Q: What surface does the binder cover on this target, a DUF4224 domain-containing protein? The sequence may represent just one domain of it.

Target: MNFTITEAEVIRLTGYSRQQLRRLRQGFAQNKGGKEYVADPVLRQGIDWQRYGRAVLYNDCVIGLLMIRKDGA

Starting antibody Fv: VH: QVQLVQSGAEVKKPGSSVKVSCKASGDNFYNSFISWVRQAPGQGLEWMGGIFSYRDATNYAPKFQDTVTITADKSTNTVYMEMRSLRSEDTAVYYCASILLTVSSPPRLDPWGQGTLVTVSS VL: QSALTQPASVSGSPGQSITISCTGTSSDVGSLDYVSWYQQHPGKAPKLMIFDVSYRASGVSNRFSGSKSGNTASLTISGLQVEDEADYYCSSIRRRGLKIVFGGGTKLTVL

Folding the sequences together gives this model.
């Protein structure tokens, strides 16, 4: 597994924002109307992406995975 | 190089289902979106849908999303297209074709399988 | 009805050049993001000729060229040969959602 794709390249090719990619990597939690909503990570560290110092690099397959996802899915 | 080999011709009755296989040989199955394209006799090419075996991600043309299921078996590098509730107008040659999904590769359908004739008649 | 419009047929004589057009027919599906051209002889699977508008597939003669202007892509075949007689399909691939659309096809006759 090679992690060679920069986050800037992922953003440029897929149109996802940096914040959206962060949420896909980390999941998120938010409170709305007094109820907590939790989303698990979609992208798996060590498989889809890896951190190298301050940089996040992605597996080449992540581009294809993100291209196939439908908006709002 | 990837080669795609499809299962043999099928004759089916209306209302039944068919499952056509497409076996990929070569190293890039993991990175390939395997699409299905059909062609009725004397007609043009029609994209049906496909599967990216990385995470079993599928996408279907709206016309087929209720009647077609595409699956993959990673252990055999084989993709299956199942079509349900067959009608006579589903008589066609069904092709699988591969798109390599990488950042450095513009998408295109190459290679193609040899095609599988499915005949639906009483 | 195809979202990509091609002429039903074109013809030319050996040695001539011909052009086959492929025009989008709606704003959503008619975008020409990644245009490819396929040649299909009777009884055979389609063969990739041109991808990403203008790149020739491996082993394809430089007599085949592709271009795009606005919402129309073009396949030009120069120095027509009898074996070029076939059906030709354009396709568009939308990267977002990875949707694939084909034109209706063009029968090329070499007279």
């Amino acid at each position: 597994m090679n992690f060679t794709i920069t986050e800037a390249e992922v953003i440029r090719l897929t149109g996802y924002s940096r914040q959206q990619l962060r949420r896909l990597r980390q999941g998120f939690a938010q409170n709305k109307g007094g109820k907590e909503y939790v989303a698990d990570p979609v992208l798996r560290q060590g498989i889809d992406w890896q951190r190298y110092g301050r940089a996040v690099l992605y597996n080449d397959c992540v581009i294809g995975l993100l291209m196939i996802r439908k908006d709002g899915a | 190089q990837v080669q795609l080999v499809q299962s043999g011709a099928e004759v089916k009755k209306p209302g039944s289902s068919v499952k056509v296989s497409c076996k990929a040989s070569g190293d890039n199955f993991y990175n390939s979106f395997i699409s299905w394209v059909r062609q009725a006799p004397g007609q043009g090419l029609e994209w049906m849908g496909g599967i990216f075996s990385y995470r079993d991600a599928t996408n279907y043309a709206p016309k087929f999303q209720d009647t077609v299921t595409i699956t993959a078996d990673k252990s055999t590098n084989t993709v299956y297209m199942e079509m349900r509730s067959l009608r006579s107008e589903d008589t066609a040659v069904y092709y699988c074709a591969s798109i390599l999904l990488t950042v450095s590769s513009p998408p295109r359908l190459d290679p193609w399988g040899q095609g599988t004739l499915v005949t639906v008649s009483s | 009805q195809s979202a990509l419009t091609q002429p039903a047929s074109v013809s030319g004589s050996p040695g001539q050049s011909i052009t086959i057009s492929c025009t989008g027919t709606s704003s959503d599906v008619g975008s020409l993001d990644y245009v490819s051209w396929y040649q299909q002889h009777p009884g055979k699977a389609p063969k990739l000729m041109i991808f990403d508008v203008s790149y020739r597939a491996s082993g394809v003669s430089n007599r085949f060229s592709g271009s795009k202007s606005g919402n129309t892509a073009s396949l030009t075949i120069s120095g027509l040969q009898v074996e070029d007689e076939a059906d030709y399909y354009c396709s568009s691939i939308r990267r977002r959602g990875l949707k694939i659309v084909f034109g209706g096809g063009t029968k090329l006759t070499v007279l």

A: It covers a largely nonpolar helical face formed by the target's Cys61, Gly64, Leu65, Met67 and Ile68, together with nearby Ile5 and Leu13. Charged target residues, including Arg44, Asp48, Asp60 and Asp71, lie around it. The heavy-chain CDRs make most of the contact, and light-chain CDR-L3 reaches the end of the helix. Numbering is sequential along each chain, with no antibody scheme applied. All structures and binding effects here are model predictions, so experiments might show something different.

Q: What does heavy-chain Asn31Leu do in CDR-H1?

A: It is favored by the calculation and becomes the best design so far. The asparagine only grazes the target's Cys61, whereas leucine rests against both Cys61 and Asp60. A branched nonpolar side chain probably covers this end of the helix better than a polar amide. Elsewhere, heavy-chain Val103 picks up the target's Ile63 and light-chain Arg95 meets Leu13, while heavy-chain Leu101 loses Ile68.

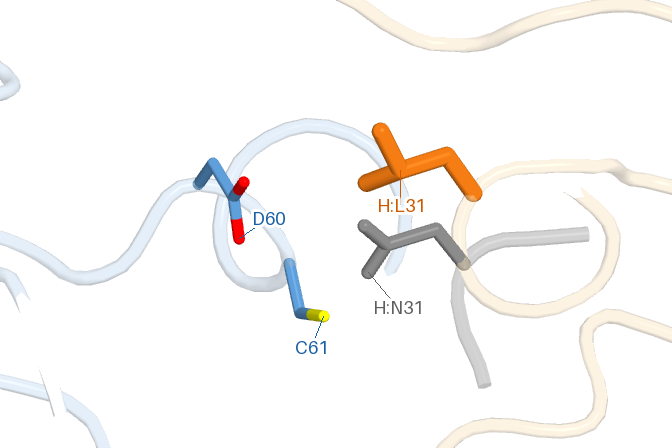
Heavy-chain Asn31Leu beside target Asp60 and Cys61, with the old side chain in gray, the new one in orange and target residues in blue. Here and below, any dashes link polar atoms that lie close in one sampled model; the text goes by what most predictions agree on, which may be fewer bonds.

Q: And heavy-chain Leu101Ala, in CDR-H3?

A: That is predicted to be harmful, so leucine stays. It lies against the target's Gly64, where the absence of a side chain leaves room for a bulky partner. Alanine may be too short to fill that space, but the mutant cannot be placed reliably, so its contacts are unknown.

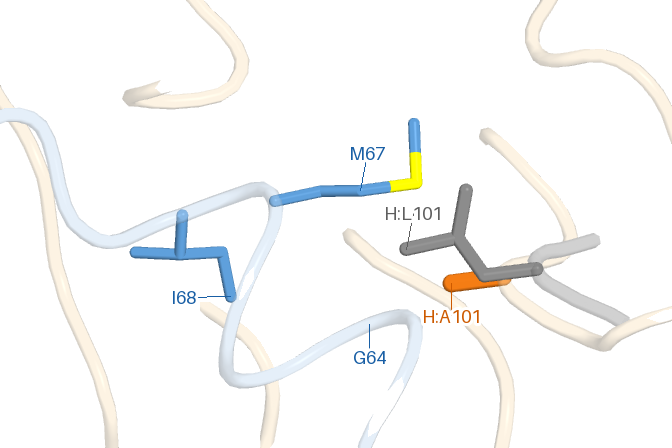
Heavy-chain Leu101Ala with target Gly64, Met67 and Ile68.

Q: How does heavy-chain Arg55Gly fare in CDR-H2?

A: The calculation disfavors it, and it is dropped. Arginine forms a salt bridge with the target's Asp48, hydrogen-bonds to the backbone of Val42, and lies along Leu65 and Arg44. Glycine keeps no lasting contact. Any relief from separating the two positive arginines apparently fails to make up for those losses.

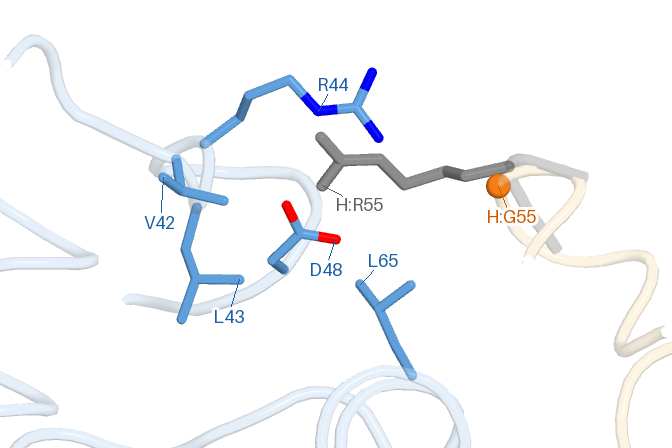
Heavy-chain Arg55Gly with target Val42, Leu43, Arg44, Asp48 and Leu65.

Q: What about heavy-chain Asn59Gly, further along that loop?

A: It is predicted to be harmless, but offers no gain and is not kept. Asparagine only brushes the target's Ile68 and Lys70, and glycine still brushes Ile68. Heavy-chain Leu101 gains contact with the target's Met67. The amide at this peripheral position seems to contribute little.

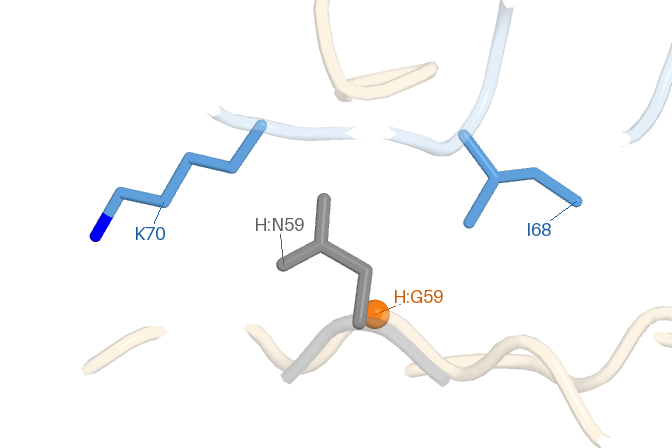
Heavy-chain Asn59Gly near target Ile68 and Lys70.

Q: What happens with heavy-chain Tyr30Lys/light-chain Arg94Glu, in CDR-H1 and CDR-L3?

A: The pair comes out about neutral in the calculation, leaving the best design so far unchanged. Tyr30 hydrogen-bonds to the target's Asp60 and leans on Cys61. Lysine gives up the hydrogen bond but keeps the Cys61 contact, plausibly through its long hydrocarbon stem. Light-chain position 94 has no persistent target contact with either charge. Their separate effects are unknown.

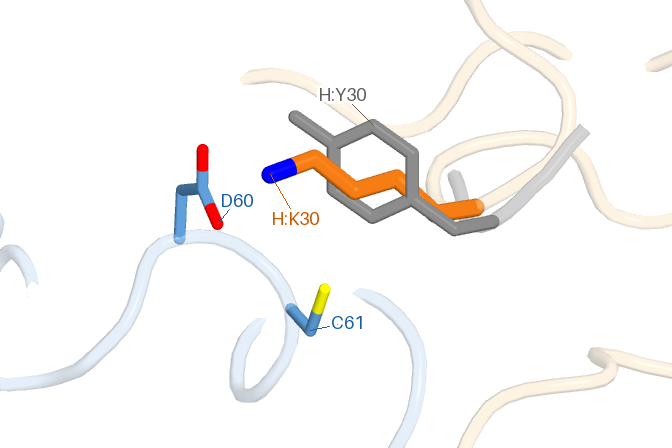
Heavy-chain Tyr30Lys with target Asp60 and Cys61.

Q: And heavy-chain Leu31Pro?

A: This mutant is disfavored, so Leu31 remains. The prediction gives no dependable binding position to inspect. Proline may fail to reproduce leucine's coverage of the target's Asp60 and Cys61, and its ring could also constrain CDR-H1 into a less suitable shape.

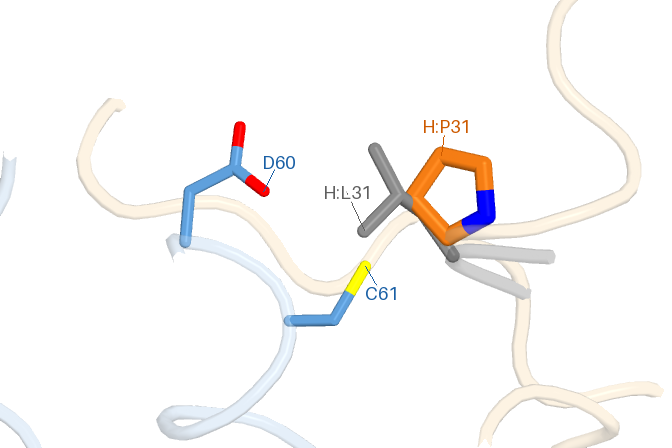
Heavy-chain Leu31Pro with target Asp60 and Cys61.

Q: Does heavy-chain Thr58Ser in CDR-H2 change anything?

A: The predicted effect is negligible, and threonine is retained. Both residues make only glancing contact with the target's Ile68, so the extra methyl group probably matters little. Heavy-chain Val103 loses its contact with the target's Ile63 at no evident cost.

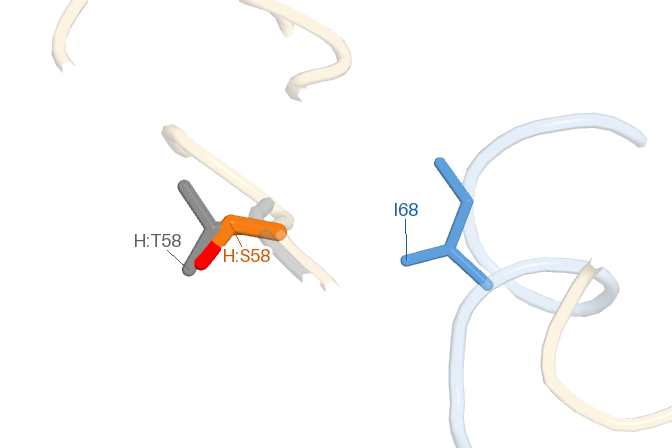
Heavy-chain Thr58Ser near target Ile68.

Q: How about heavy-chain Tyr54Trp, also in CDR-H2?

A: It is predicted to be harmful and goes no further. Tyrosine suits this mixed patch, with its ring against the target's Cys61 and Leu65 and a hydrogen bond to Asp48. Tryptophan is larger and holds its hydrogen-bond donor in a different place, so it may not manage both jobs. That remains an inference, because the mutant's placement is uncertain.

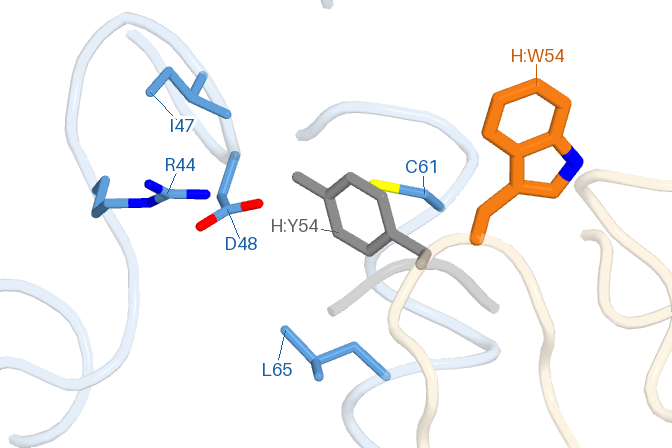
Heavy-chain Tyr54Trp with target Arg44, Ile47, Asp48, Cys61 and Leu65.

Q: What comes of heavy-chain Tyr30Phe/Leu31Gln?

A: The calculation disfavors the pair, and neither mutation is kept. Without tyrosine's hydroxyl, Phe30 loses the hydrogen bond to the target's Asp60 and only skims Cys61. Gln31 makes its own hydrogen bond to Asp60 but gives up leucine's packing there and on Cys61. Light-chain Arg96 also loses a hydrogen bond to the backbone of the target's Gly15. Poorer coverage of Cys61 is a plausible cause, though neither mutation can be blamed alone.

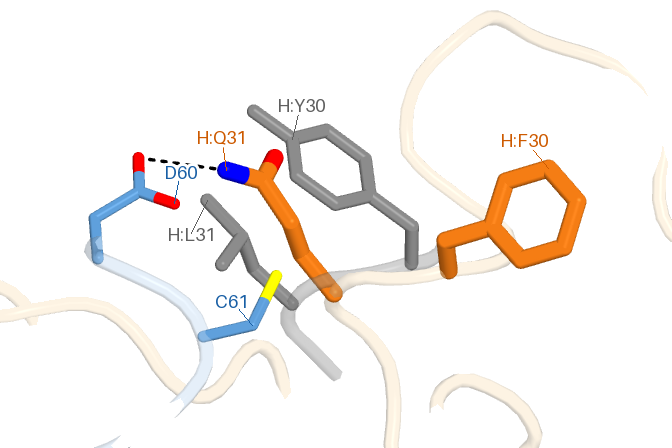
Heavy-chain Tyr30Phe/Leu31Gln with target Asp60 and Cys61.

Q: And heavy-chain Arg55Lys?

A: It is predicted to be harmless without being helpful, so arginine stays. Lysine preserves the salt bridge to the target's Asp48 and the contact with Leu65, and still sits near Arg44's like charge. The hydrogen bond to Val42 and the packing against Arg44 disappear, as does a backbone hydrogen bond between light-chain Leu98 and the target's Met67. Set beside the glycine mutant, this suggests that a long, positive side chain reaching Asp48 and Leu65 is what counts.

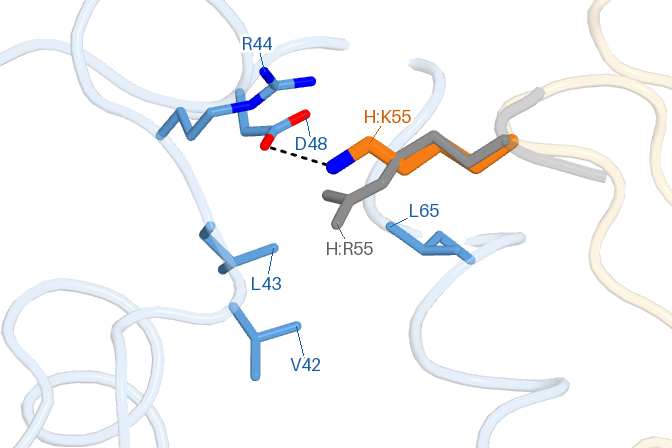
Heavy-chain Arg55Lys with target Val42, Leu43, Arg44, Asp48 and Leu65.

Q: What is the result of heavy-chain Ala57Pro/light-chain Gly97Arg, in CDR-H2 and CDR-L3?

A: Together they are predicted to be helpful, and both join Leu31 in the best design so far. Ala57 touches only the target's Ile68, while proline's ring also reaches Leu65 and Arg69. Arg97 keeps glycine's backbone hydrogen bond to the target's Met67 but loses the one to Arg69.

Elsewhere, heavy-chain Leu101 gains the target's Met67 and Ile68, heavy-chain Val103 trades Ile63 for Glu9, and light-chain Arg96 loses its hydrogen bond to Gly15. Broader nonpolar coverage of the helix could explain the gain, but the credit cannot be divided between the mutations.

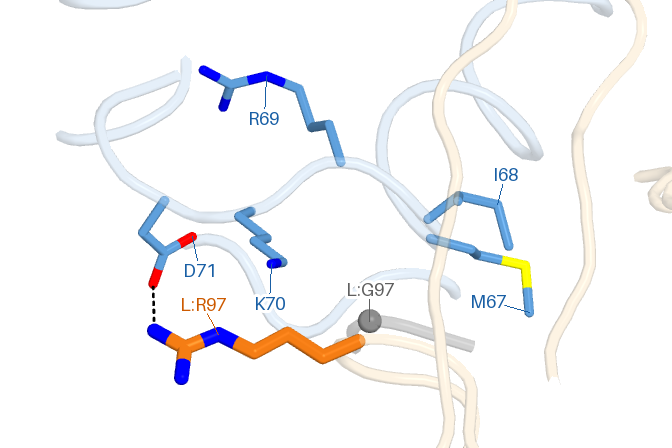
Light-chain Gly97Arg with target Met67, Ile68, Arg69, Lys70 and Asp71.

Q: What does heavy-chain Val103Lys do in CDR-H3?

A: It is strongly disfavored by the calculation and is discarded. Valine nestles against the target's Ile5, Glu9 and Leu13. Lysine keeps Ile5 and forms a salt bridge with Glu9, but loses Leu13, and heavy-chain Arg55 loses its hydrogen bond to the target's Val42. Accommodating a long, charged side chain in this partly nonpolar spot probably costs more than the salt bridge returns.

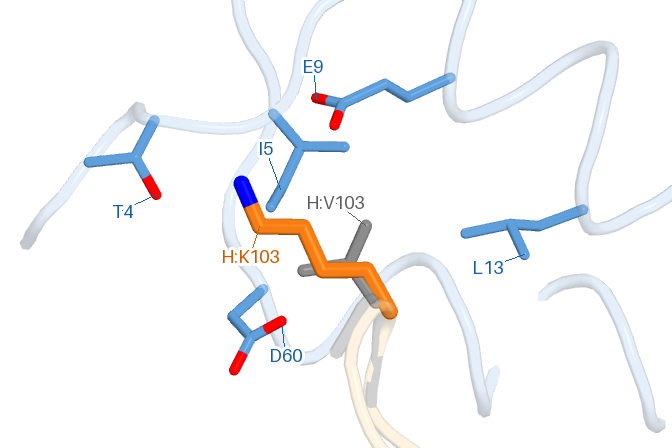
Heavy-chain Val103Lys with target Thr4, Ile5, Glu9, Leu13 and Asp60.

Q: And heavy-chain Val103Ala?

A: Alanine is favored, making this mutant the best design so far. It keeps the target's Ile5, lets go of Glu9 and Leu13, and hydrogen-bonds to Asp60 through its backbone. Neighboring heavy-chain Thr102 now contacts Asp60 too, although light-chain Arg95 loses a hydrogen bond to the backbone of the target's Arg12. A small side chain seems to let the loop settle closer to Asp60. Since alanine also gives up Leu13, that loss alone is unlikely to explain lysine's result.

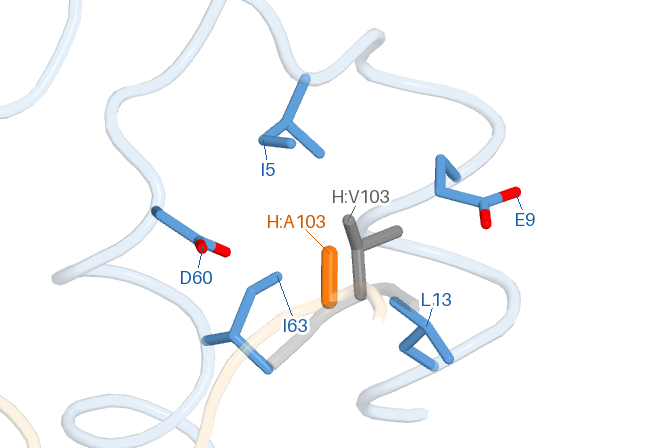
Heavy-chain Val103Ala with target Ile5, Glu9, Leu13, Asp60 and Ile63.

Q: How does heavy-chain Phe52Thr fare in CDR-H2?

A: It is predicted to be very harmful, so phenylalanine stays. The ring spans the target's Gly64, Leu65 and Ile68, whereas threonine reaches only Ile68, and the binder shifts position. New contacts appear, including a salt bridge from heavy-chain Lys74 to the target's Asp60. However, heavy-chain Leu31 leaves Cys61, Tyr54 stops packing against Asp48, and Arg55 loses its hydrogen bond to Val42. The ring appears to seat the surrounding interface.

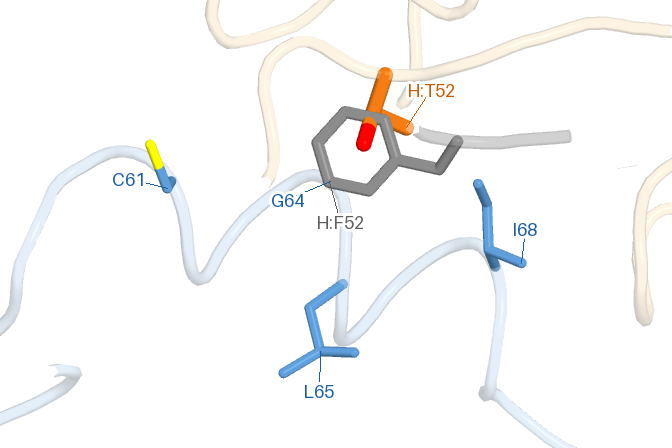
Heavy-chain Phe52Thr with target Cys61, Gly64, Leu65 and Ile68.

Q: What about heavy-chain Leu31Ala?

A: The calculation disfavors it, and leucine is kept. Alanine loses the target's Asp60 and scarcely reaches Cys61. Heavy-chain Tyr54 also loses packing against the target's Asp48, and light-chain Arg96 against Gly15. Alongside the other residues tried here, this suggests that position 31 needs reach as well as nonpolar character.

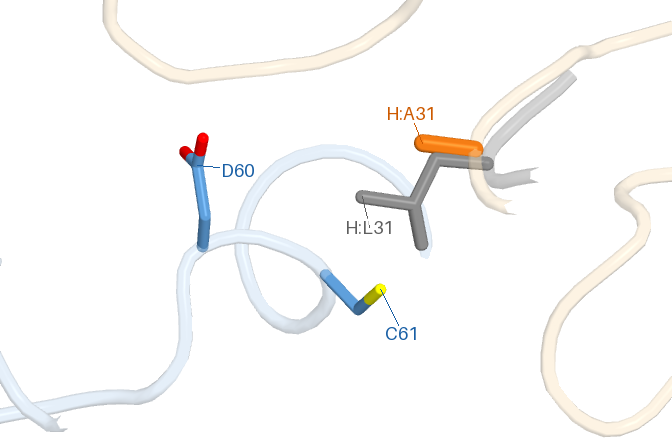
Heavy-chain Leu31Ala with target Asp60 and Cys61.

Q: And heavy-chain Phe52Leu/Ser53Ala?

A: The pair is heavily disfavored and is not adopted. Leucine keeps the target's Gly64 and Ile68 but misses Leu65, while position 53 makes no stable target contact as serine or alanine. Heavy-chain Tyr54 loses Leu65 as well, along with its hydrogen bond and packing at Asp48. As with threonine, losing the broad aromatic ring may unsettle the neighbors, though Ser53Ala could contribute by altering the loop.

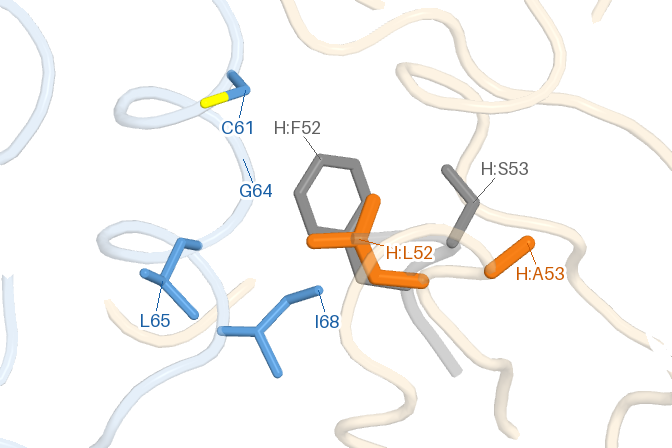
Heavy-chain Phe52Leu/Ser53Ala with target Cys61, Gly64, Leu65 and Ile68.

Q: Which design is best overall?

A: The one carrying heavy-chain Asn31Leu/Ala57Pro/Val103Ala and light-chain Gly97Arg. The calculation favors it over the start by a wide margin, with moderate confidence in the modelled interface.

Final design: VH: QVQLVQSGAEVKKPGSSVKVSCKASGDNFYLSFISWVRQAPGQGLEWMGGIFSYRDPTNYAPKFQDTVTITADKSTNTVYMEMRSLRSEDTAVYYCASILLTASSPPRLDPWGQGTLVTVSS VL: QSALTQPASVSGSPGQSITISCTGTSSDVGSLDYVSWYQQHPGKAPKLMIFDVSYRASGVSNRFSGSKSGNTASLTISGLQVEDEADYYCSSIRRRRLKIVFGGGTKLTVL

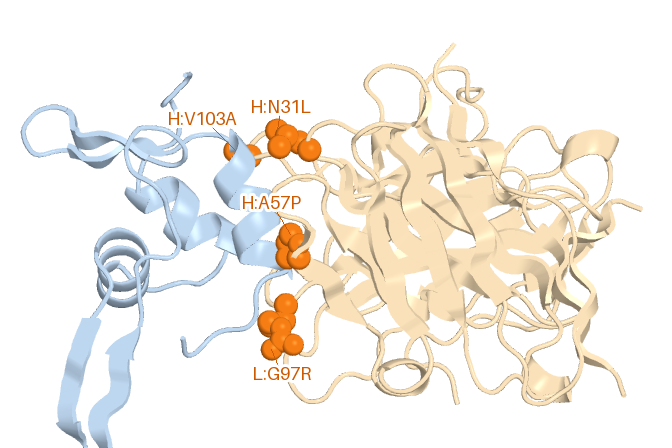
The whole final complex, with the target in pale blue, the binder in pale orange and side chains that differ from the start as orange spheres.

Q: What does this target want from a binder?

A: The predictions favor close nonpolar coverage of its helix from Cys61 to Ile68. On the heavy chain, that means an aromatic ring at 52 over the target's Gly64, Leu65 and Ile68, with leucines at 31 and 101 on either side. Beside the target's Asp48, they favor heavy-chain Tyr54 and a long, positive residue at 55, either arginine or lysine. Heavy-chain 103 does best small, with its backbone near the target's Asp60. Heavy-chain Pro57 and light-chain Arg97 are supported only as a pair, with CDR-L3 holding the target's Met67 through backbone hydrogen bonds.

Heavy-chain 58 and 59 tolerate the smaller residues tried. The predictions argue against shrinking heavy-chain 31, 52, 55 or 101 too far, and against proline at 31, tryptophan at 54 or lysine at 103. On this surface, a new salt bridge or hydrogen bond does not appear to make up for a poor fit.